Changing a nanobody against a Gp15 family phage protein

The target is a Gp15 family bacteriophage protein from Lactobacillaceae. Its site combines a helical surface, bearing both hydrophobic and charged side chains, with neighbouring loops.

Target sequence: MFRLYEDLPDSVAVGGTMYHLNLDFANVLLAFDALQDKEMTSHDRLETALMLMAGEDLPDLEDWPDLWDAITGVLRAEDVHAVEYDQNGDPMPQHIQQRKPDFDFGQDAQLIYAAFWQTYGLDLFEQRGQMHWYKFQSLLAGLPDDTKFSRVRQIRGTKLSDIKDKKERAEMAKLKREVALVAVEDGEEEGGDAYGS

Starting nanobody: QVQLVESGGGVVQAGGSLRLSCAASGSIVFMAAMAWYRQAPGNVRRLVAAIDSILGRYNYEDSVRGRFTISRDNAENTVSLQMNSLKPEDTAIYYCNVEVIEAGSSEPESSWGQGTQVTVSS

Predicted complex (target, then binder):
């Protein structure tokens, strides 16, 4: 949670060294794409993401885990959803509350672009270099239900078992297949979900 | 290259708690993924909990959600599983699995622990 009267975070301190971060939304998305690039080794993926986020003067390899933890901690600070409770009634830690996504920044890029234009009059290509990740996430979460992006997310999240009319259920099943997320090859599990990951 | 040592298993009464630990040693730069699996007698090995360190994502089997907590310690190259409110159906051999990035390696390496027995008596 950020405060409107305070600067947004732009650095992390790791081992007594301060690293200035490039938290522009486009740079963050580029770093995420680098991490998923199957043409690169895992070392090169992590190195590229760290260089994009924290600059080219990276610490020795031994310190990369702590640096990456600090960076992801900043990236996830605004990713809080409904609180879940354990069997004792205590709130579960935030990292346990993660949910399956109903959109993908790559697959849904055109829908996200159109939704920002429709809603805010913002051209996301013109906003590159000028929109902190927290601002981008806040605007994304604030998109109204009447964008095509929001409608696609609703279709993906609709449970077919909740639809009693057989014809309507068949039509929704067709829609869910048309907008399904592409499956992730690297061991995301599988089930009968509408998501393609 | 990468060796895993699991500990913390044992026998406990239903409702009790155990903490499993898995320490990785070797030329490890980064543990990119960590997981606990379990295998009950006569069944296949199934995922219990996992951390994707690169994407910062956590995943839990539905039957353990809210009862089990996976965590990691980068300084000690250790992944742990805190198991609370244990039930007899949690009885299994628990296996640690890690995917690591090693210095100079072009590909990530996956390693398995030998397994530690957890037995929950009713």
């Amino acid at each position: 949670m950020f405060r409107l009267y305070e600067d947004l975070p732009d650095s992390v301190a790791v081992g007594g060294t301060m690293y200035h971060l490039n938290l522009d939304f486009a740079n963050v998305l580029l770093a995420f794409d680098a991490l998923q690039d199957k043409e690169m080794t895992s070392h090169d993926r992590l190195e590229t993401a760290l260089m994009l986020m924290a600059g080219e003067d990276l610490p020795d390899l031994e310190d990369w885990p702590d640096l990456w933890d600090a960076i992801t901690g900043v990236l996830r600070a605004e990713d809080v959803h409904a609180v879940e409770y354990d069997q004792n009634g205590d709130p579960m830690p935030q990292h346990i509350q993660q949910r399956k996504p109903d959109f993908d920044f790559g697959q849904d890029a055109q829908l996200i672009y159109a939704a920002f234009w429709q809603t805010y009059g913002l051209d996301l290509f013109e906003q590159r270099g000028q929109m902190h990740w927290y601002k981008f996430q806040s605007l994304l979460a604030g998109l109204p239900d009447d964008t095509k992006f929001s409608r696609v997310r609703q279709i993906r999240g609709t449970k077919l078992s909740d639809i009693k009319d057989k014809k309507e259920r068949a039509e929704m099943a067709k829609l869910k297949r048309e907008v399904a997320l592409v499956a992730v090859e690297d061991g995301e599990e599988e089930g009968g979900d509408a998501y393609g990951s | 290259q990468v060796q895993l040592v699991e500990s913390g298993g044992g026998v406990v009464q239903a409702g009790g708690s155990l903490r499993l630990s898995c320490a990785a040693s070797g030329s490890i730069v980064f543990m990119a993924a960590m997981a606990w699996y379990r295998q009950a007698p006569g069944n296949v090995r199934r995922l219990v909990a996992a951390i994707d360190s690169i994407l910062g994502r956590y995943n839990y089997e539905d039957s353990v959600r809210g009862r089990f907590t996976i965590s990691r310690d980068n300084a000690e190259n250790t992944v742990s599983l805190q198991m609370n409110s244990l039930k007899p159906e949690d009885t299994a051999i628990y296996y640690c699995n890690v995917e690591v990035i090693e210095a100079g390696s072009s590909e990530p390496e996956s390693s398995w622990g030998q397994g530690t027995q957890v037995t929950v008596s009713s």

All structures, and all verdicts on whether binding rose, fell or held, were computed rather than measured. Numbering is sequential along each chain, not by an antibody scheme. Each mutant was made from the current lead, initially the starting nanobody, and compared with it.

1. Phe30→Tyr + Gly56→Asn + Pro108→Asp gave a large gain in predicted affinity and became the current lead. In CDR3, proline had simply rested against target Ser42, whereas aspartate also reached Thr41 and hydrogen-bonded to Ser42 and the backbone of Ser42 and His43. Tyr30 in CDR1 kept target Pro65 but lost Leu46, and Asn56 in CDR2 gave up a backbone bond to target Gln98. The new hydrogen bonds plausibly helped, but the pose shifted and no change was tested alone.

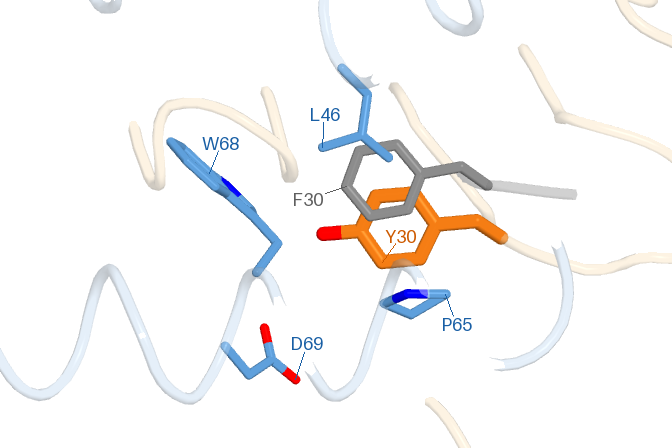
Phe30→Tyr near target Leu46 and Pro65, with the old side chain gray, the new one orange and target residues blue. Here and below, any dashes link polar atoms that lie close in one sampled model; only those that persist from model to model count as bonds in the text.

2. There was reason to expect that Tyr58→Arg + Ser105→Thr would weaken binding. The CDR2 tyrosine had lain against target His95, while arginine found no lasting partner, and framework Tyr60 and Thr69 lost their hold on the same loop. Position 105 remained peripheral, suggesting that losing the ring mattered more.

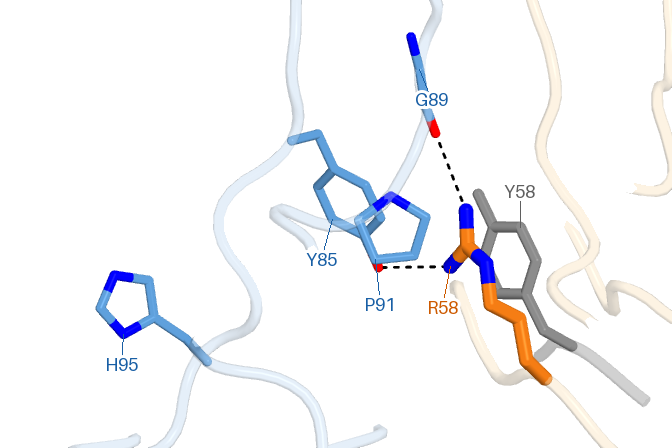
Tyr58→Arg near target Tyr85, Pro91 and His95.

3. The predicted effect of Val29→Leu + Arg57→Lys was a reduction in binding. In CDR1, leucine kept target Leu61 but traded Pro65 for Glu62, a poorer match for a hydrocarbon side chain. In CDR2, lysine preserved the positive charge but not arginine's salt bridge to target Glu190.

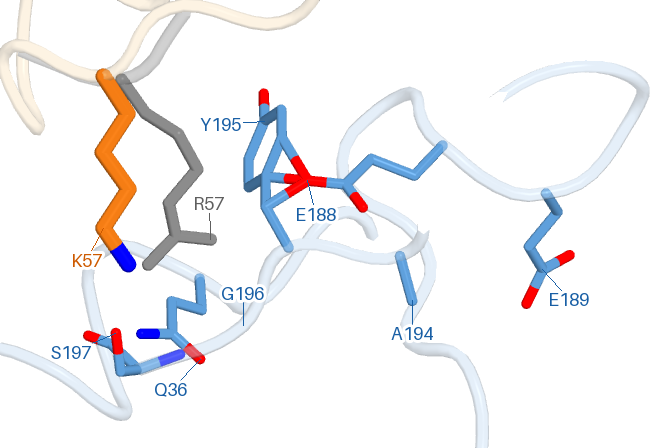
Arg57→Lys near target Gln36, Gly196 and Ser197.

4. Against the current lead, Leu55→Val + Glu99→Met was modelled as weaker. The shorter valine in CDR2 still met target Leu35 but no longer Gln36. Methionine in CDR3 did not reproduce glutamate's hydrogen bond to target Ser42, so both packing and polar contact suffered.

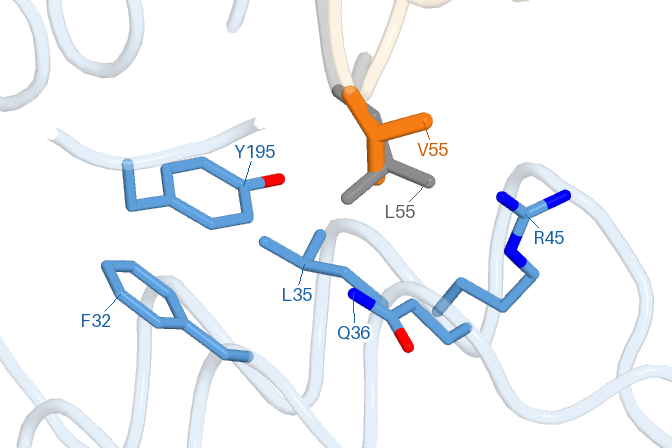
Leu55→Val near target Phe32, Leu35 and Gln36.

5. Tyr30→Lys + Ser106→Asp made a worse predicted binder. Lys30 still touched target Pro65, and Asp106 in CDR3 still touched target His43, so local contacts did not explain the result. The pose moved, separating framework Tyr60 from target Ile96.

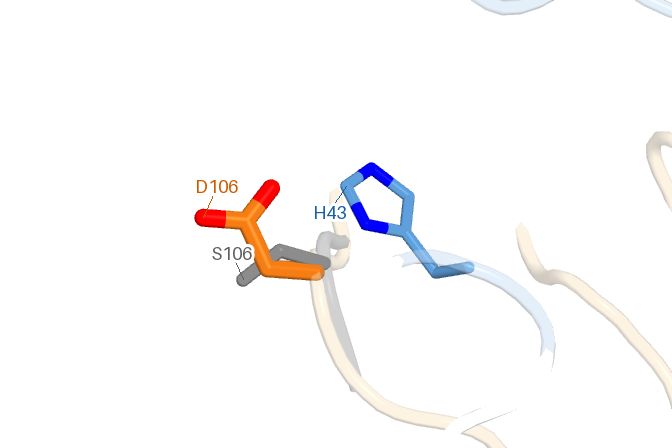
Ser106→Asp beside target His43.

6. The binder bearing Ala32→Pro + Arg57→Phe + Ser106→Thr was predicted to underperform the current lead. Pro32 in CDR1 drew closer to target Ser42, and Thr106 added a backbone hydrogen bond to target Thr41. These may have been outweighed by the loss of the salt bridge to target Glu190, which uncharged phenylalanine cannot form, and of contacts elsewhere.

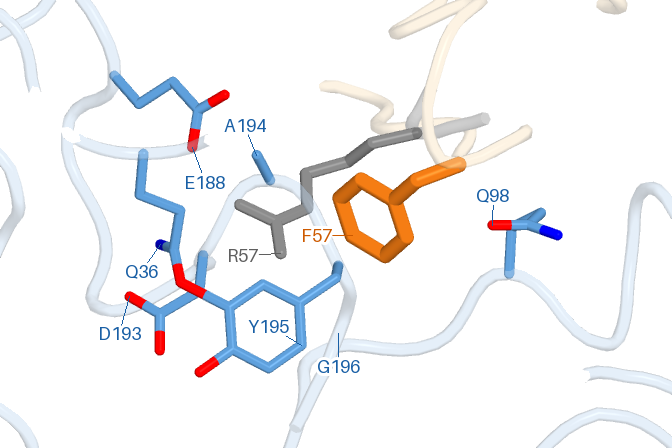
Arg57→Phe near target Gln36, Gln98 and Ala194.

7. Val29→Trp lowered predicted affinity. Tryptophan kept target Leu61, bonded to its backbone and reached His43 and Trp64, but left Pro65. As the pose shifted, nanobody Ile54, Glu99 and Ile101 lost contacts with target Leu46, Ser42 and Leu61, respectively. Despite new polar contacts elsewhere, the bulky ring seemed to disturb more than it added.

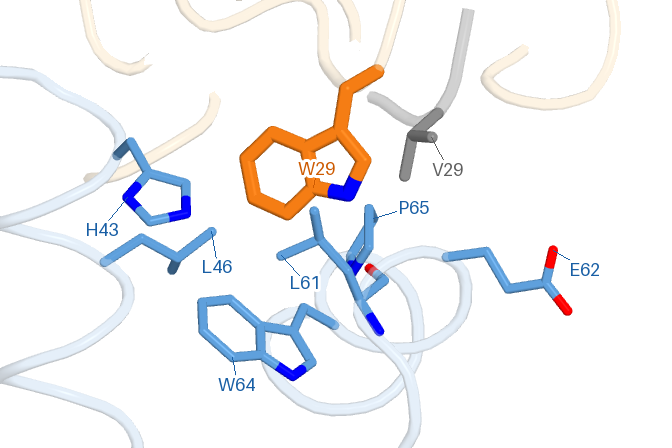
Val29→Trp near target His43, Leu61, Trp64 and Pro65.

8. Tyr58→Leu + Ser105→Tyr + Asp108→Thr was expected to make binding far weaker. The complex could not be modelled reliably, so the new contacts were unknown. The mutant lacked both the ring that had met target His95 and the carboxylate beside target Ser42 and His43, but blame could not be assigned.

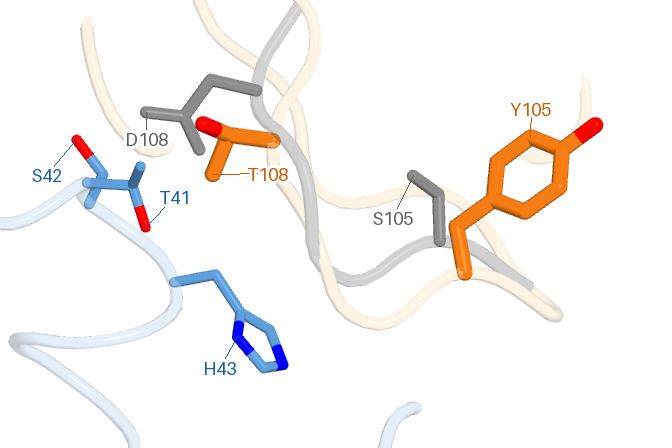
Asp108→Thr and Ser105→Tyr, with target Thr41, Ser42 and His43.

9. The computed effect of Ala103→Arg + Ser106→Gly was an improvement, and this mutant became the current lead. Alanine in CDR3 had only grazed target Glu62, whereas the long, positive arginine lay against it and formed a salt bridge. Glycine loosened the contact with target His43. The charge pair was the likelier benefit, although neither change was isolated.

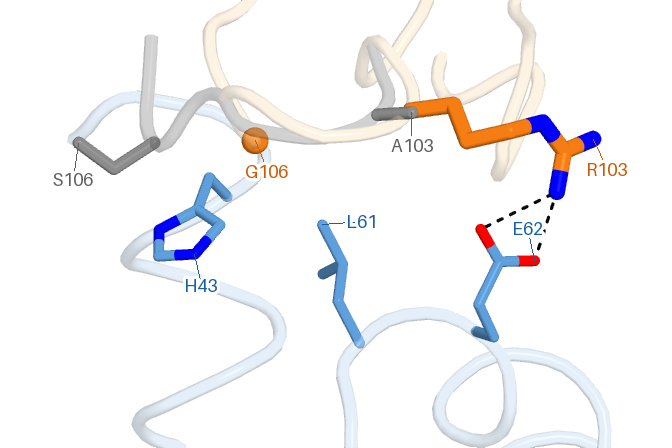
Ser106→Gly and Ala103→Arg near target His43, Leu61 and Glu62.

10. Relative to the new lead, Ile54→Thr + Tyr58→Val + Asp108→Glu was predicted to be far weaker. The smaller, polar threonine in CDR2 kept the backbone bond to target Trp68 but lost Leu35 and Leu46. Val58 let go of target His95. Glu108 retained aspartate's contacts, pointing to lost CDR2 packing as the probable cost.

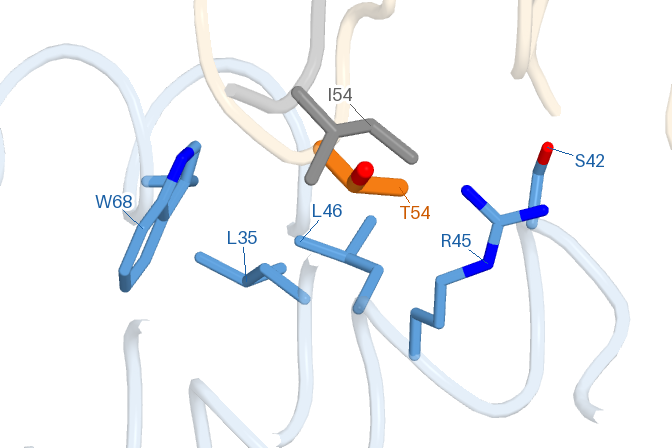
Ile54→Thr near target Leu35, Ser42, Leu46 and Trp68.

11. Arg57→Tyr + Glu99→Arg made a much worse binder in the prediction. Arg57 lay against target Gln36 in the current lead, and tyrosine lost that contact. Arg99 still hydrogen-bonded to target Ser42 but brought positive charge close to Arg45, whose salt bridge with nanobody Asp52 disappeared. Repulsion probably contributed.

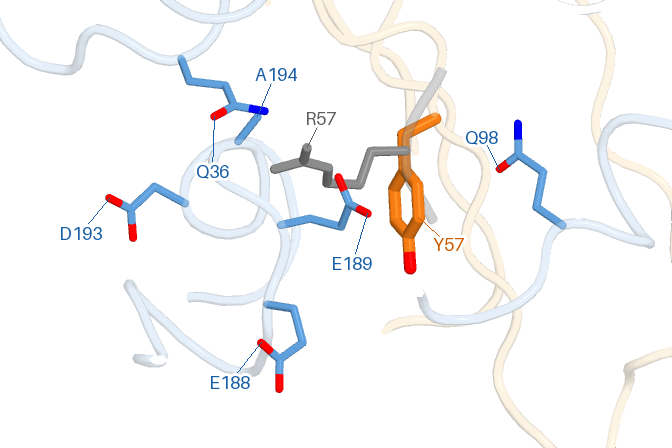
Arg57→Tyr near target Gln36 and Gln98.

12. The binder bearing Arg57→Lys + Tyr58→His + Glu99→Trp was modelled to fall far short of the current lead. The original side chains had engaged target Gln36, His95 and Ser42, respectively. Lysine and tryptophan held no stable contact, and histidine merely brushed target Gln98. Keeping a similar charge or ring did not preserve the interactions.

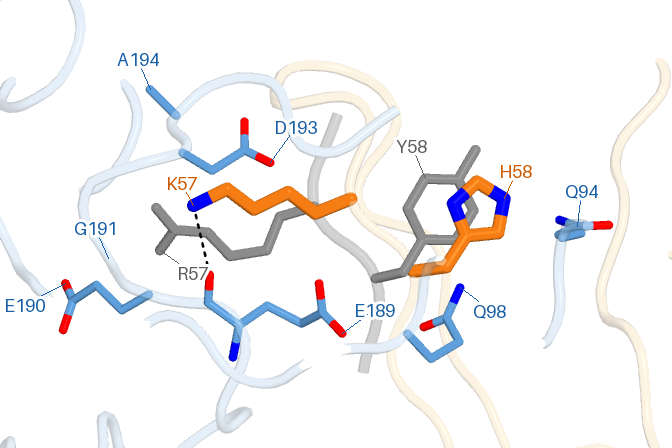
Arg57→Lys and Tyr58→His near target Gln94, Gln98 and Glu190.

13. Ile54→Phe raised predicted affinity and became the current lead. Phenylalanine kept target Leu35, Ser42, Leu46 and the backbone bond to Trp68, and also reached Arg45. Its larger hydrophobic surface plausibly filled the spot that threonine had underfilled. The pose adjusted: nanobody Leu55 gained target Phe32, Tyr58 moved from target His95 to Gln97, and Asp52 lost its salt bridge to target Arg45.

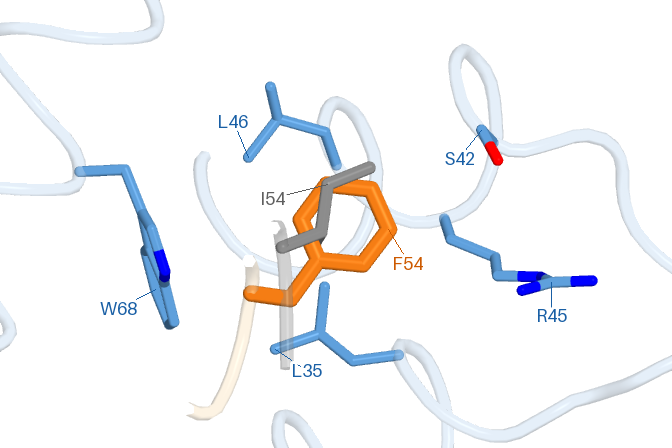
Ile54→Phe near target Leu35, Arg45, Leu46 and Trp68.

14. There was reason to expect weaker binding from Ala32→Pro + Ser53→Leu + Arg57→Phe. Pro32 and Leu53 only skimmed target Ser42 and Trp68, respectively. Phe57 reached target Pro101 and Gly191 but sacrificed arginine's hydrogen bond to Gln36, and nanobody Tyr58 slipped from target Gln97. The new packing apparently did not compensate.

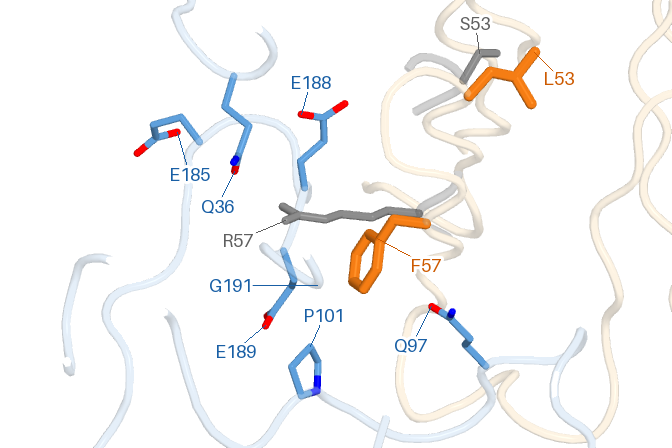
Arg57→Phe and Ser53→Leu, with target Gln36, Pro101 and Gly191.

15. The predicted effect of Met34→Ile + Ser110→Thr was about neutral, and the current lead was retained. Neither position, in CDR1 and CDR3 respectively, held a lasting target contact before or after, which fitted the result.

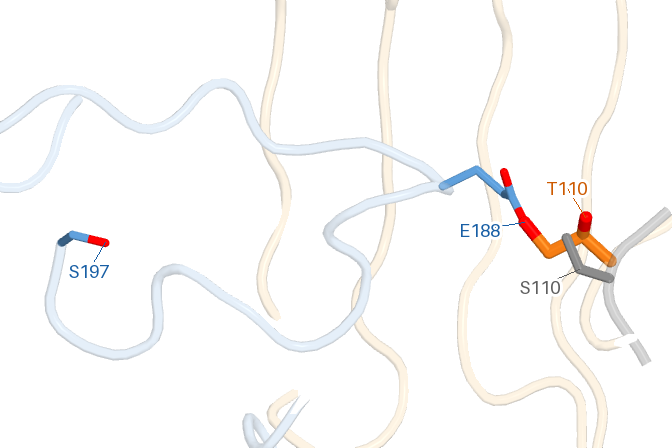
Ser110→Thr with target Glu188 and Ser197.

The best design was mutant 13, carrying Phe30→Tyr + Ile54→Phe + Gly56→Asn + Ala103→Arg + Ser106→Gly + Pro108→Asp. It was predicted to bind far better than the starting nanobody, with a confidently modelled interface.

Final nanobody: QVQLVESGGGVVQAGGSLRLSCAASGSIVYMAAMAWYRQAPGNVRRLVAAIDSFLNRYNYEDSVRGRFTISRDNAENTVSLQMNSLKPEDTAIYYCNVEVIERGSGEDESSWGQGTQVTVSS

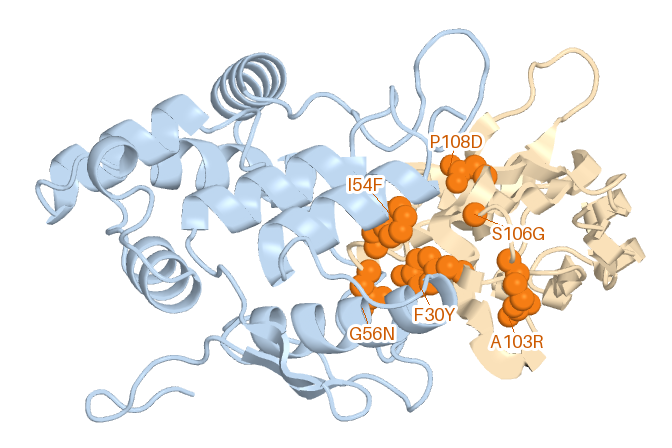
The final complex, with the target pale blue, the nanobody pale orange and side chains differing from the start as orange spheres.

The predictions favored a large hydrophobic side chain at nanobody position 54, against target Leu35 and Leu46, the only gain traced to a single change. Nanobody Leu55 and Ile101 extended this packing, while compact Val29 suited target Leu61 and Pro65. Among polar contacts, they favored hydrogen-bond acceptors at nanobody 99 and 108 near target Ser42 and His43, best supplied by glutamate and aspartate, and arginine at 103 opposite target Glu62. Nanobody Arg57 and Tyr58 appeared worth keeping, since every mutant replacing either fared worse, though always alongside other changes. The predictions argued against bulk at nanobody 29, smaller side chains at 54 or 55, and positive charge at 99 near target Arg45.